Client: The target is a DUF6705 domain-containing protein from Weeksellaceae: MKKIILLIIVNIFLSCNAQEYPLRTYGIEFPKDSYLKDTTNELSQYEGVWKATWSNKTIFITLKKIKYYKDFLDSRAYYADILIGKFKVSDNNGNILFDNTNIIDDKAKIKGTNFGKSDNKYSLFYIDRDLCGITGDIIINFIDSAKTKLQWIYSKDTNWIDTDCFYYDKPASERPDPLPYNIIFTKQ

The starting binder is a nanobody: QVQLQESGGGLVQAGGSLRLSCAASGSTSDIIFVGWYRQAPGKEREFVAGILDSGYTVYADSVKGRFTISRDNAKNTVYLQMNSLKPEDTAVYYCAVKLEDGSFFISKIIKNMDYWGQGTQVTVSS

Co-folded model of the target and the binder:
Amino acid sequence: MKKIILLIIVNIFLSCNAQEYPLRTYGIEFPKDSYLKDTTNELSQYEGVWKATWSNKTIFITLKKIKYYKDFLDSRAYYADILIGKFKVSDNNGNILFDNTNIIDDKAKIKGTNFGKSDNKYSLFYIDRDLCGITGDIIINFIDSAKTKLQWIYSKDTNWIDTDCFYYDKPASERPDPLPYNIIFTKQ
Amino acid sequence: QVQLQESGGGLVQAGGSLRLSCAASGSTSDIIFVGWYRQAPGKEREFVAGILDSGYTVYADSVKGRFTISRDNAKNTVYLQMNSLKPEDTAVYYCAVKLEDGSFFISKIIKNMDYWGQGTQVTVSS
Repeated sequence: MKKIILLIIVNIFLSCNAQEYPLRTYGIEFPKDSYLKDTTNELSQYEGVWKATWSNKTIFITLKKIKYYKDFLDSRAYYADILIGKFKVSDNNGNILFDNTNIIDDKAKIKGTNFGKSDNKYSLFYIDRDLCGITGDIIINFIDSAKTKLQWIYSKDTNWIDTDCFYYDKPASERPDPLPYNIIFTKQ
Repeated sequence: QVQLQESGGGLVQAGGSLRLSCAASGSTSDIIFVGWYRQAPGKEREFVAGILDSGYTVYADSVKGRFTISRDNAKNTVYLQMNSLKPEDTAVYYCAVKLEDGSFFISKIIKNMDYWGQGTQVTVSS
């Protein structure tokens, strides 16, 4: 009896350490290991394979919701539901220009942050360590009631490279630039 | 609110090394970027080095190859290892943090930090 009660109490205590908050929770102090959860399945509507074409290129982006542990300066680390993105870019001849679809989720080059307070658009960031740290901000939102068309706005940051970078000596026109800037994706 | 405490400054001869620490406390869960800045007398404060929550690091051109930023998340601490110090590295060094605001645009982040430490003096003698 007492051993069984102690085991139950320990298991309950371990499972009761996490508190859940709606994904759109801003500016508050979370207990460690809290969970910012997609309780209304708003992020789930973005999941799937999305296609766009531009400048003789085709891109497929797979968006996936994951439970992500935010542990930077980890005294109050917490879980959050985020989207991650993995992409493949090809030219008109079918040659693969960029492909990170096989990367593990924790190393995805596109990771979501949260919805904006004022505009209900979802923000992600792009970091490509394989391309000498190309970075930028991505903002997405649906433009149709069926949620099959996705507005995509990508703003590329200043690329901070040094002489170890394989394209350091290349002019801007020859540097890698995998993502479209302003385009509509269609759900596949 | 975030509190930042720098330490590790001091006097060192040219060619020497120092390690600065920035300990963060308070409401730290929204921090996405930690930066080191410095200000010499009569000069504007300038960016030195920074680290994103992803582990991605950036450096000012003047310190590349000599300075290394690193972190110990369990201690809420970011370090700046400064090697091959020069007299022109003499300055008050400040730690600063950026809280998440929906953008990871580094060039914007660097110009709009949210909380600052009190600073620690580094003096490099010739």

Where do they meet?

Consultant: Numbering sequentially along each chain, the binder's CDR1, CDR2 and nearby framework surround the target's Phe72 and Leu73 loop. CDR3 lies along target Thr113, Phe125, Asp137 and Asp157, with Trp160 alongside. All structures and binding outcomes here are computed estimates, not measurements. Each mutation is compared with the reference, the best design so far.

Client: Binder Ser29, in CDR1, rests against target Arg76. Does S29D make the association less stable?

Consultant: Yes, far less stable in the prediction, with no reliable pose. Pairing an acid with arginine looks attractive, but target Glu29 is also nearby and may repel it.

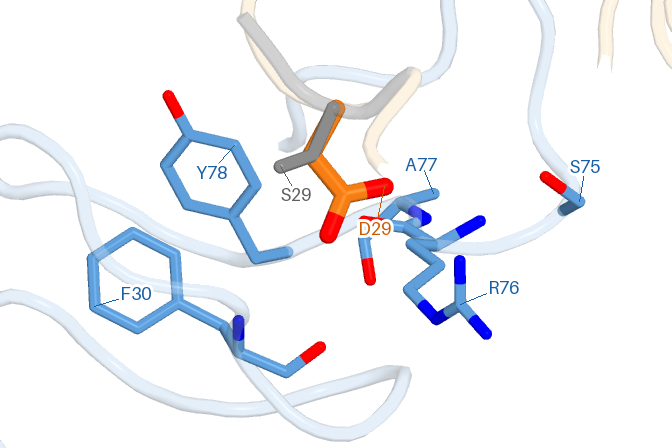
S29D overlaid near target Arg76 and Tyr78, with the old side chain gray, the new one orange and target residues blue. In every panel, a dashed line is a polar contact in that particular model; the discussion ignores those that don't recur across predictions.

Client: In CDR3, Phe104 packs against target Thr113 and Phe125, and its backbone hydrogen-bonds to Asp137. Is F104I a gain-of-affinity mutation?

Consultant: No, predicted affinity falls sharply, and the binder's placement becomes uncertain. Isoleucine is hydrophobic too, but probably cannot cover the same surface as a flat ring.

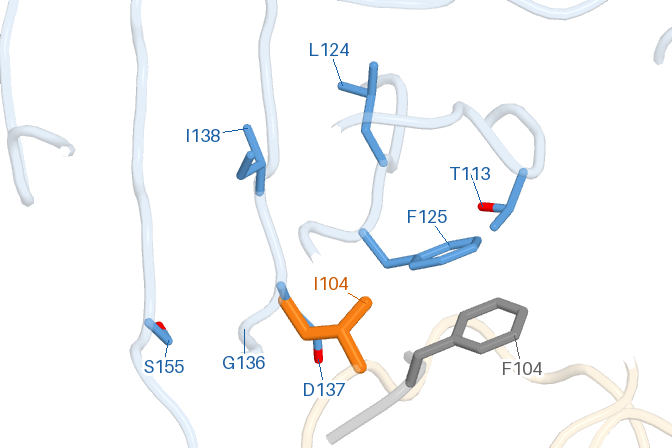
F104I overlaid near target Thr113, Phe125 and Asp137.

Client: Tyr56, in CDR2, lies against target Ile127 and Gly133 and hydrogen-bonds to the latter's backbone. Does Y56Q improve on the reference?

Consultant: No, it is a predicted step backward, without a dependable pose. Glutamine can form hydrogen bonds, so the missing ring may be the problem.

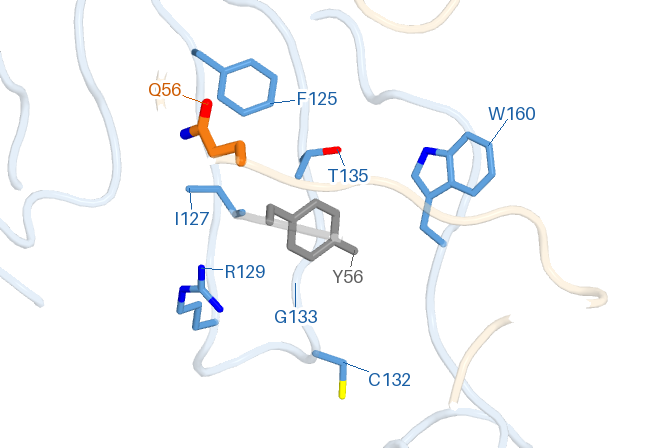
Y56Q beside target Ile127 and Gly133.

Client: Take binder Phe104 again, on target Thr113 and Phe125. Is F104E bad news for binding?

Consultant: Yes, very bad news in the model, which finds no convincing arrangement. Like isoleucine, glutamate lacks the ring, and it probably adds repulsion from target Asp137.

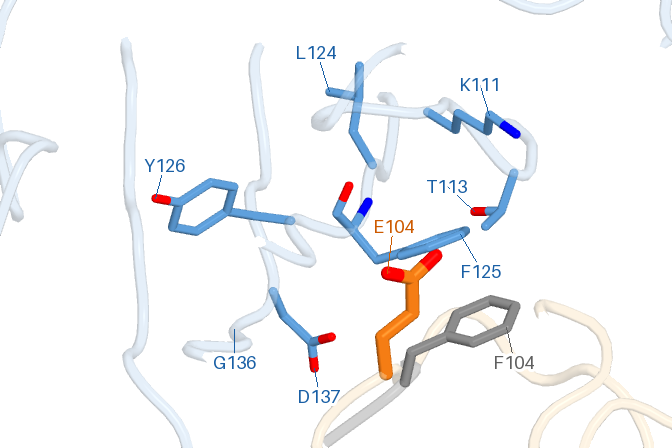
F104E overlaid near target Thr113, Phe125 and Asp137.

Client: Leu52, in CDR2, only grazes target Phe72 and Ile127. Any binding benefit from L52T?

Consultant: None. It is a large predicted liability, and the pose is unresolved. Such light contacts don't explain that; leucine's shape may support the binder's own loop.

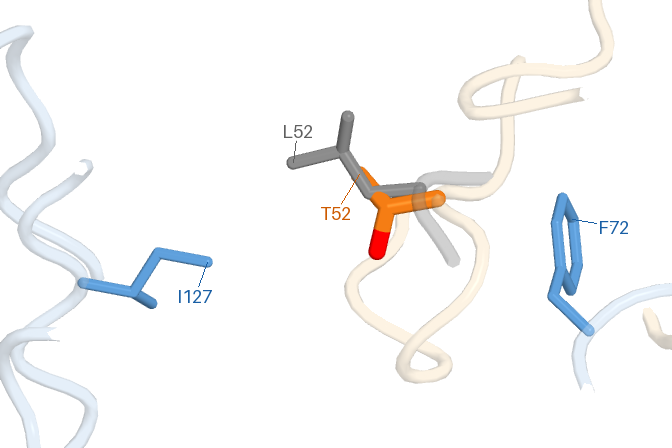
L52T overlaid near target Phe72 and Ile127.

Client: Phe105, in CDR3, packs against target Asp137, Ser155 and Asp157, with a backbone hydrogen bond to Asp137. Would binding suffer with F105Y?

Consultant: No, it is expected to hold steady, so the reference stays. Tyrosine keeps the packing and hydrogen-bonds to target Ser155, but the backbone bond to Asp137 disappears. Those changes may cancel.

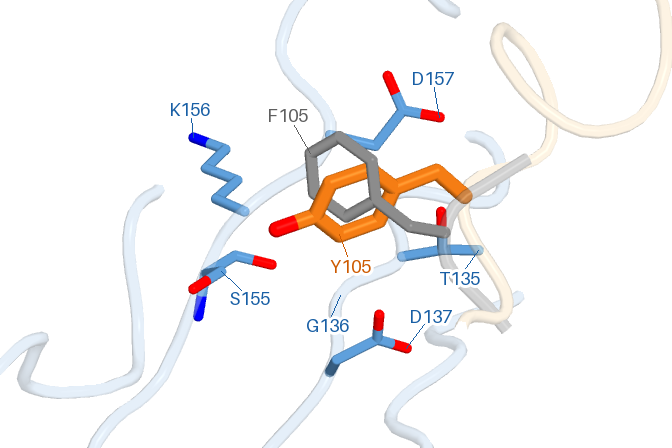
F105Y beside target Asp137, Ser155 and Asp157.

Client: Ile31, in CDR1, sits against target Phe72. Does I31Q destabilize the association?

Consultant: Yes, the computed association is much less stable, with no trustworthy pose. A polar amide is probably a poor substitute for isoleucine's close hydrophobic fit against that ring.

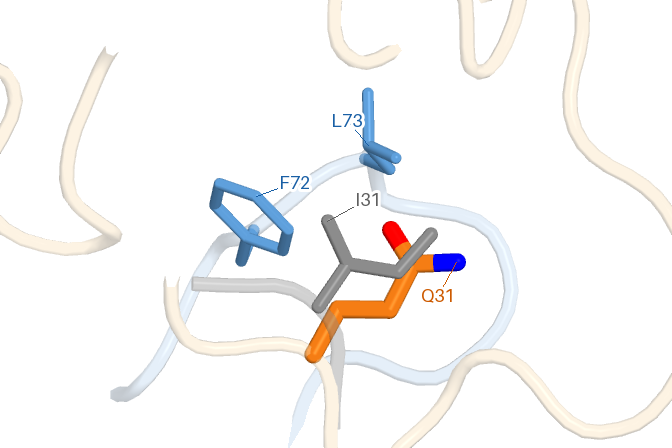
I31Q beside target Phe72 and Leu73.

Client: Back at binder Ser29, against target Arg76, does S29E raise affinity?

Consultant: No, it greatly reduces predicted affinity, again leaving the placement unclear. Both acids fare badly whatever their reach, suggesting that this spot dislikes negative charge or anything bulkier than serine.

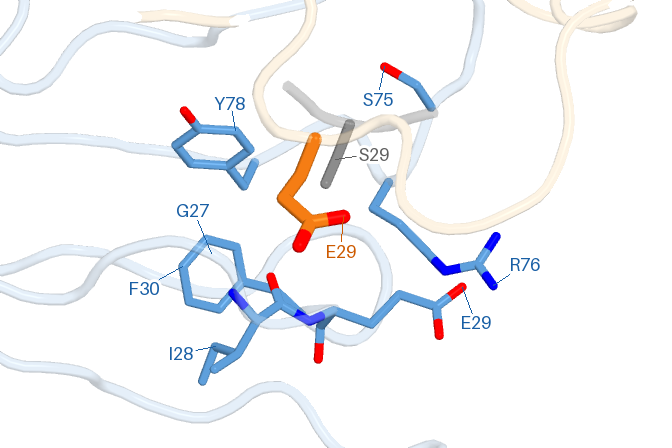
S29E overlaid near target Glu29 and Arg76.

Client: Phe33, in CDR1, just brushes target Phe72. Is F33V an improvement on the reference?

Consultant: No, the model makes it a step backward and settles on no firm pose. The faint contact hardly accounts for this, though the ring might brace the binder's loops.

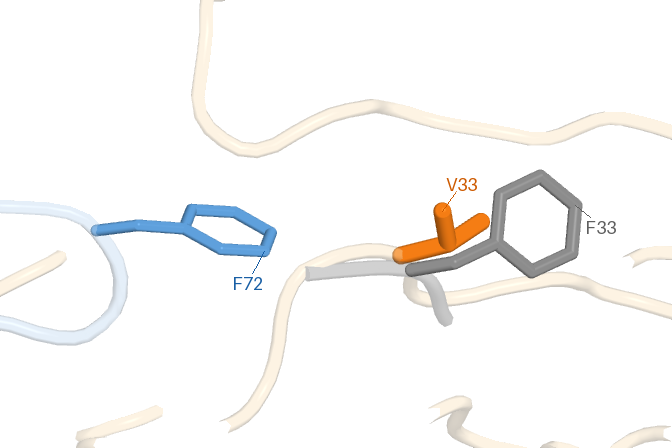
F33V beside target Phe72.

Client: Asp53, in CDR2, packs against target Phe72. Is D53S bad news?

Consultant: No, it is good news for predicted binding and becomes the reference. Serine keeps that contact, and binder Ile106 gains one with target Trp160. A small neutral side chain probably suits an aromatic face better than a carboxylate, which is costly to shield from water.

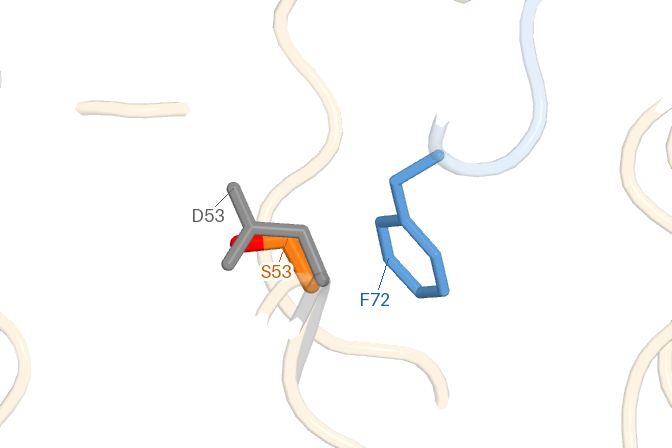
D53S beside target Phe72.

Client: With binder Ser53 now against target Phe72, any benefit from S53G?

Consultant: None, the prediction makes it a liability. Glycine scarcely reaches Phe72, and binder Ile106 loses target Trp160, although binder Phe105 picks up target Lys156. Some side chain seems necessary here, for contact or to restrain the loop. Serine stays.

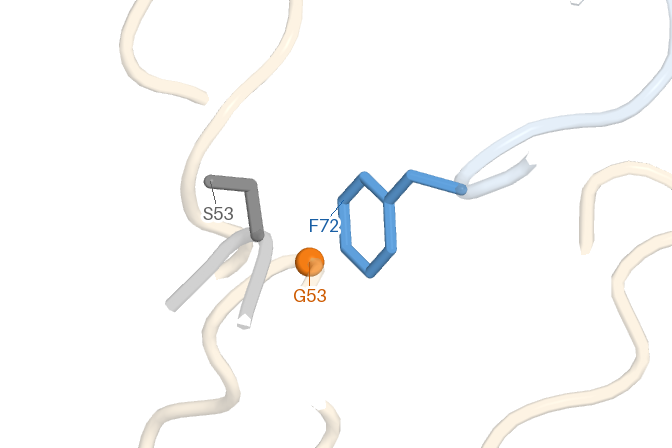
S53G beside target Phe72.

Client: Ser107, in CDR3, hydrogen-bonds to target Asp157 through both backbone and side chain, and touches Asn159. Would binding suffer with S107K?

Consultant: Yes, severely, according to the model, and no credible pose emerges. Despite its complementary charge, lysine is probably too long to replace the hydroxyl's short-range bond.

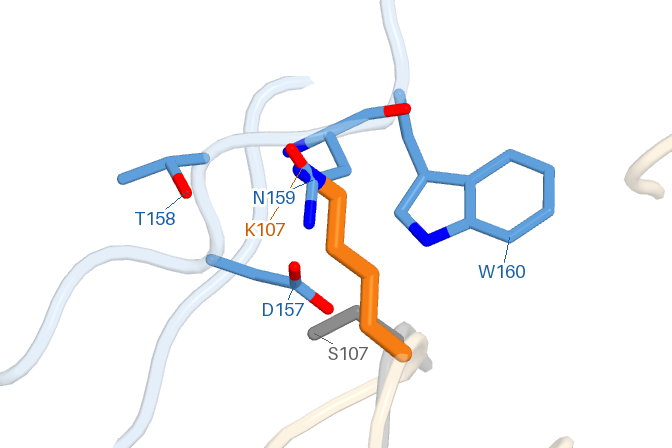
S107K overlaid near target Asp157 and Asn159.

Client: In this reference, binder Tyr56 packs against target Ile127, Arg129 and Gly133. Does Y56D make the association less stable?

Consultant: Yes, the predicted loss is large, and the binder has no well-defined position. As with glutamine, the ring's packing is presumably missed, and nearby target Arg129 does not rescue the acid.

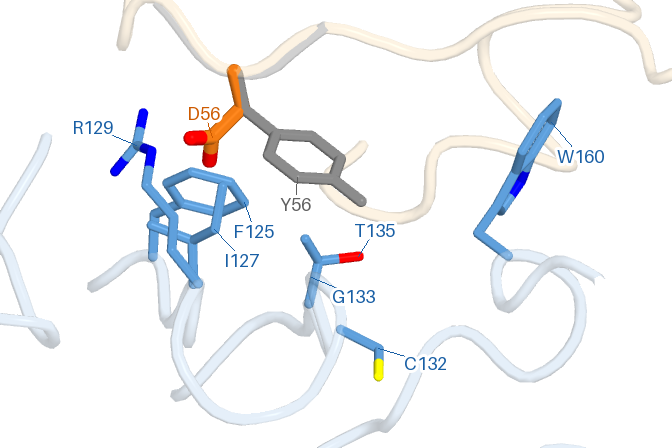
Y56D overlaid near target Ile127, Arg129 and Gly133.

Client: Glu100, in CDR3, makes only glancing contact with target Asn114. Is E100L a gain-of-affinity mutation?

Consultant: Yes, computed affinity improves, and this round supplies the new reference. Leucine packs against target Thr113, plausibly extending the nonpolar patch beside binder Phe104. Elsewhere, binder Asp30 gains a salt bridge to target Lys70 and a hydrogen bond to Tyr78, and binder Ala24 meets target Leu73. Binder Ser27, Lys64 and Asn73 lose interactions with target Glu29, Asp162 and Asp71, respectively, so the benefit may not be purely local.

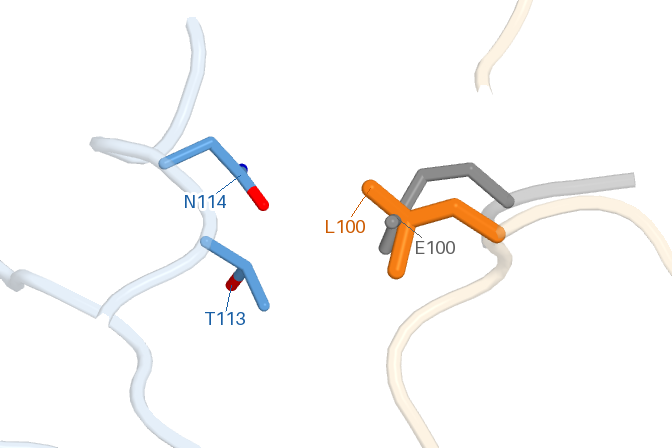
E100L beside target Thr113 and Asn114.

Client: Binder Ile31 now touches both target Phe72 and Leu73. Does I31L improve on the reference?

Consultant: No, it is a modelled step backward. Leucine keeps Phe72 but loses Leu73. Binder Asp30 also loses its salt bridge, and binder Asn76 its packing against target Asp74. Alongside the glutamine result, this suggests that both hydrophobicity and branching matter.

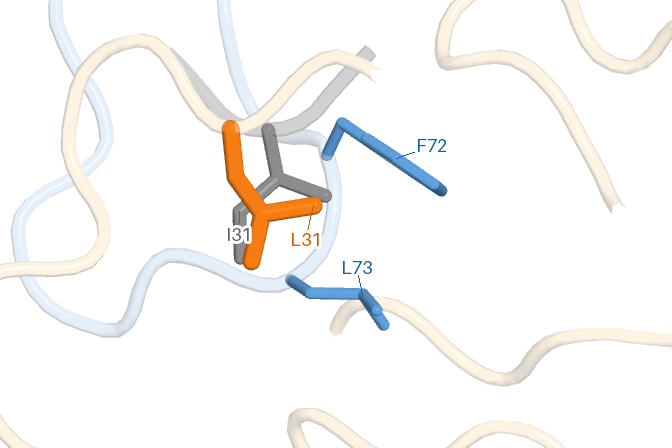
I31L beside target Phe72 and Leu73.

Client: Ser54, in CDR2, rests against target Phe125. Is S54D bad news for binding?

Consultant: No, the prediction is good news, and the mutation joins the reference. Aspartate keeps the Phe125 contact and adds a salt bridge and a backbone hydrogen bond to target Arg129, while binder Asn76 stops packing against target Asp74. This acid probably helps because it is placed to reach a positive partner.

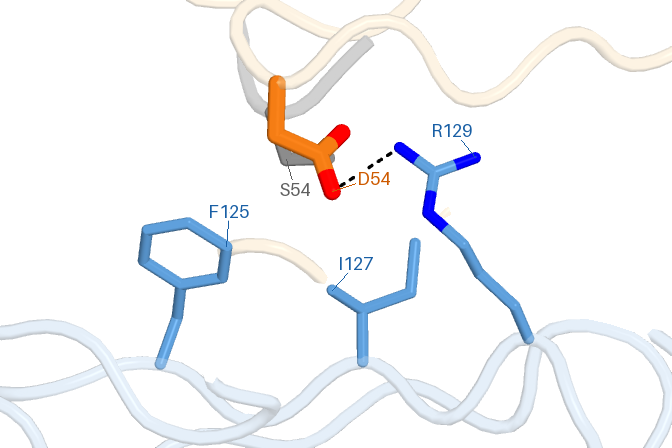
S54D beside target Phe125 and Arg129.

Client: Binder Leu52 still only skims target Phe72 and Ile127. Any benefit from L52F?

Consultant: None, it is a major predicted liability. The ring packs against target Phe125, Ile127 and Thr135, but the pose shifts. New contacts form, including binder Ile32 with target Phe125, while binder Asp30 loses target Lys70 and Tyr78, and binder Ser27 loses its bond to target Arg76. With smaller threonine also faring badly, leucine's size and shape may keep the loops in register.

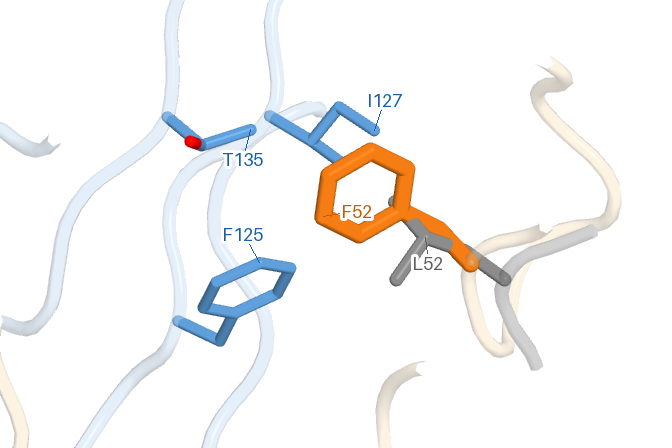
L52F beside target Phe125, Ile127 and Thr135.

Client: Which design comes out best overall?

Consultant: The one carrying D53S/S54D/E100L, predicted to bind far better than the start, with a confidently modelled interface: QVQLQESGGGLVQAGGSLRLSCAASGSTSDIIFVGWYRQAPGKEREFVAGILSDGYTVYADSVKGRFTISRDNAKNTVYLQMNSLKPEDTAVYYCAVKLLDGSFFISKIIKNMDYWGQGTQVTVSS

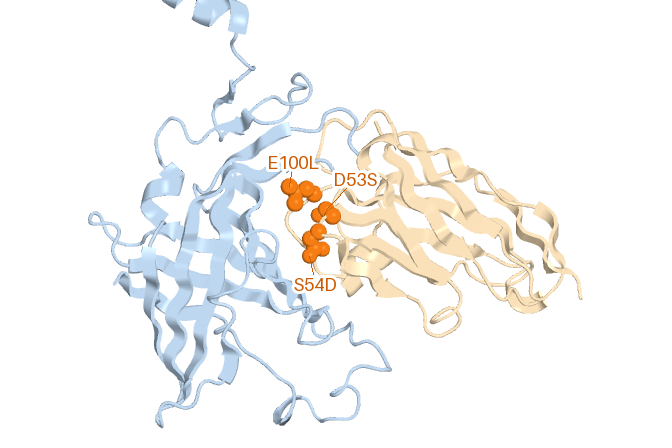
The final complex, with the target pale blue, the binder pale orange and the changed side chains as orange spheres.

Client: So what does this target want from a binder?

Consultant: The predictions favor a snug, largely hydrophobic surround for target Phe72 and Leu73, including binder Ile31 and Val34, with small, neutral Ser53. They favor aromatic rings at binder Phe104, against target Thr113 and Phe125, and at binder Tyr56, against target Ile127. Binder Leu100 adds packing, and position 105 accepts phenylalanine or tyrosine. Binder Phe47, Val58, Ile106 and Ile110 cover target Trp160, though none is varied here.

The favored polar contacts are precisely placed: binder Ser107 with target Asp157, binder Asp54 with target Arg129, and binder Asp30 with target Lys70. The predictions argue against acids at binder positions 29, 53, 56 and 104, lysine at 107, glycine at 53, and swapping out Ile31. They also favor keeping binder Phe33 and Leu52, however little they touch the target.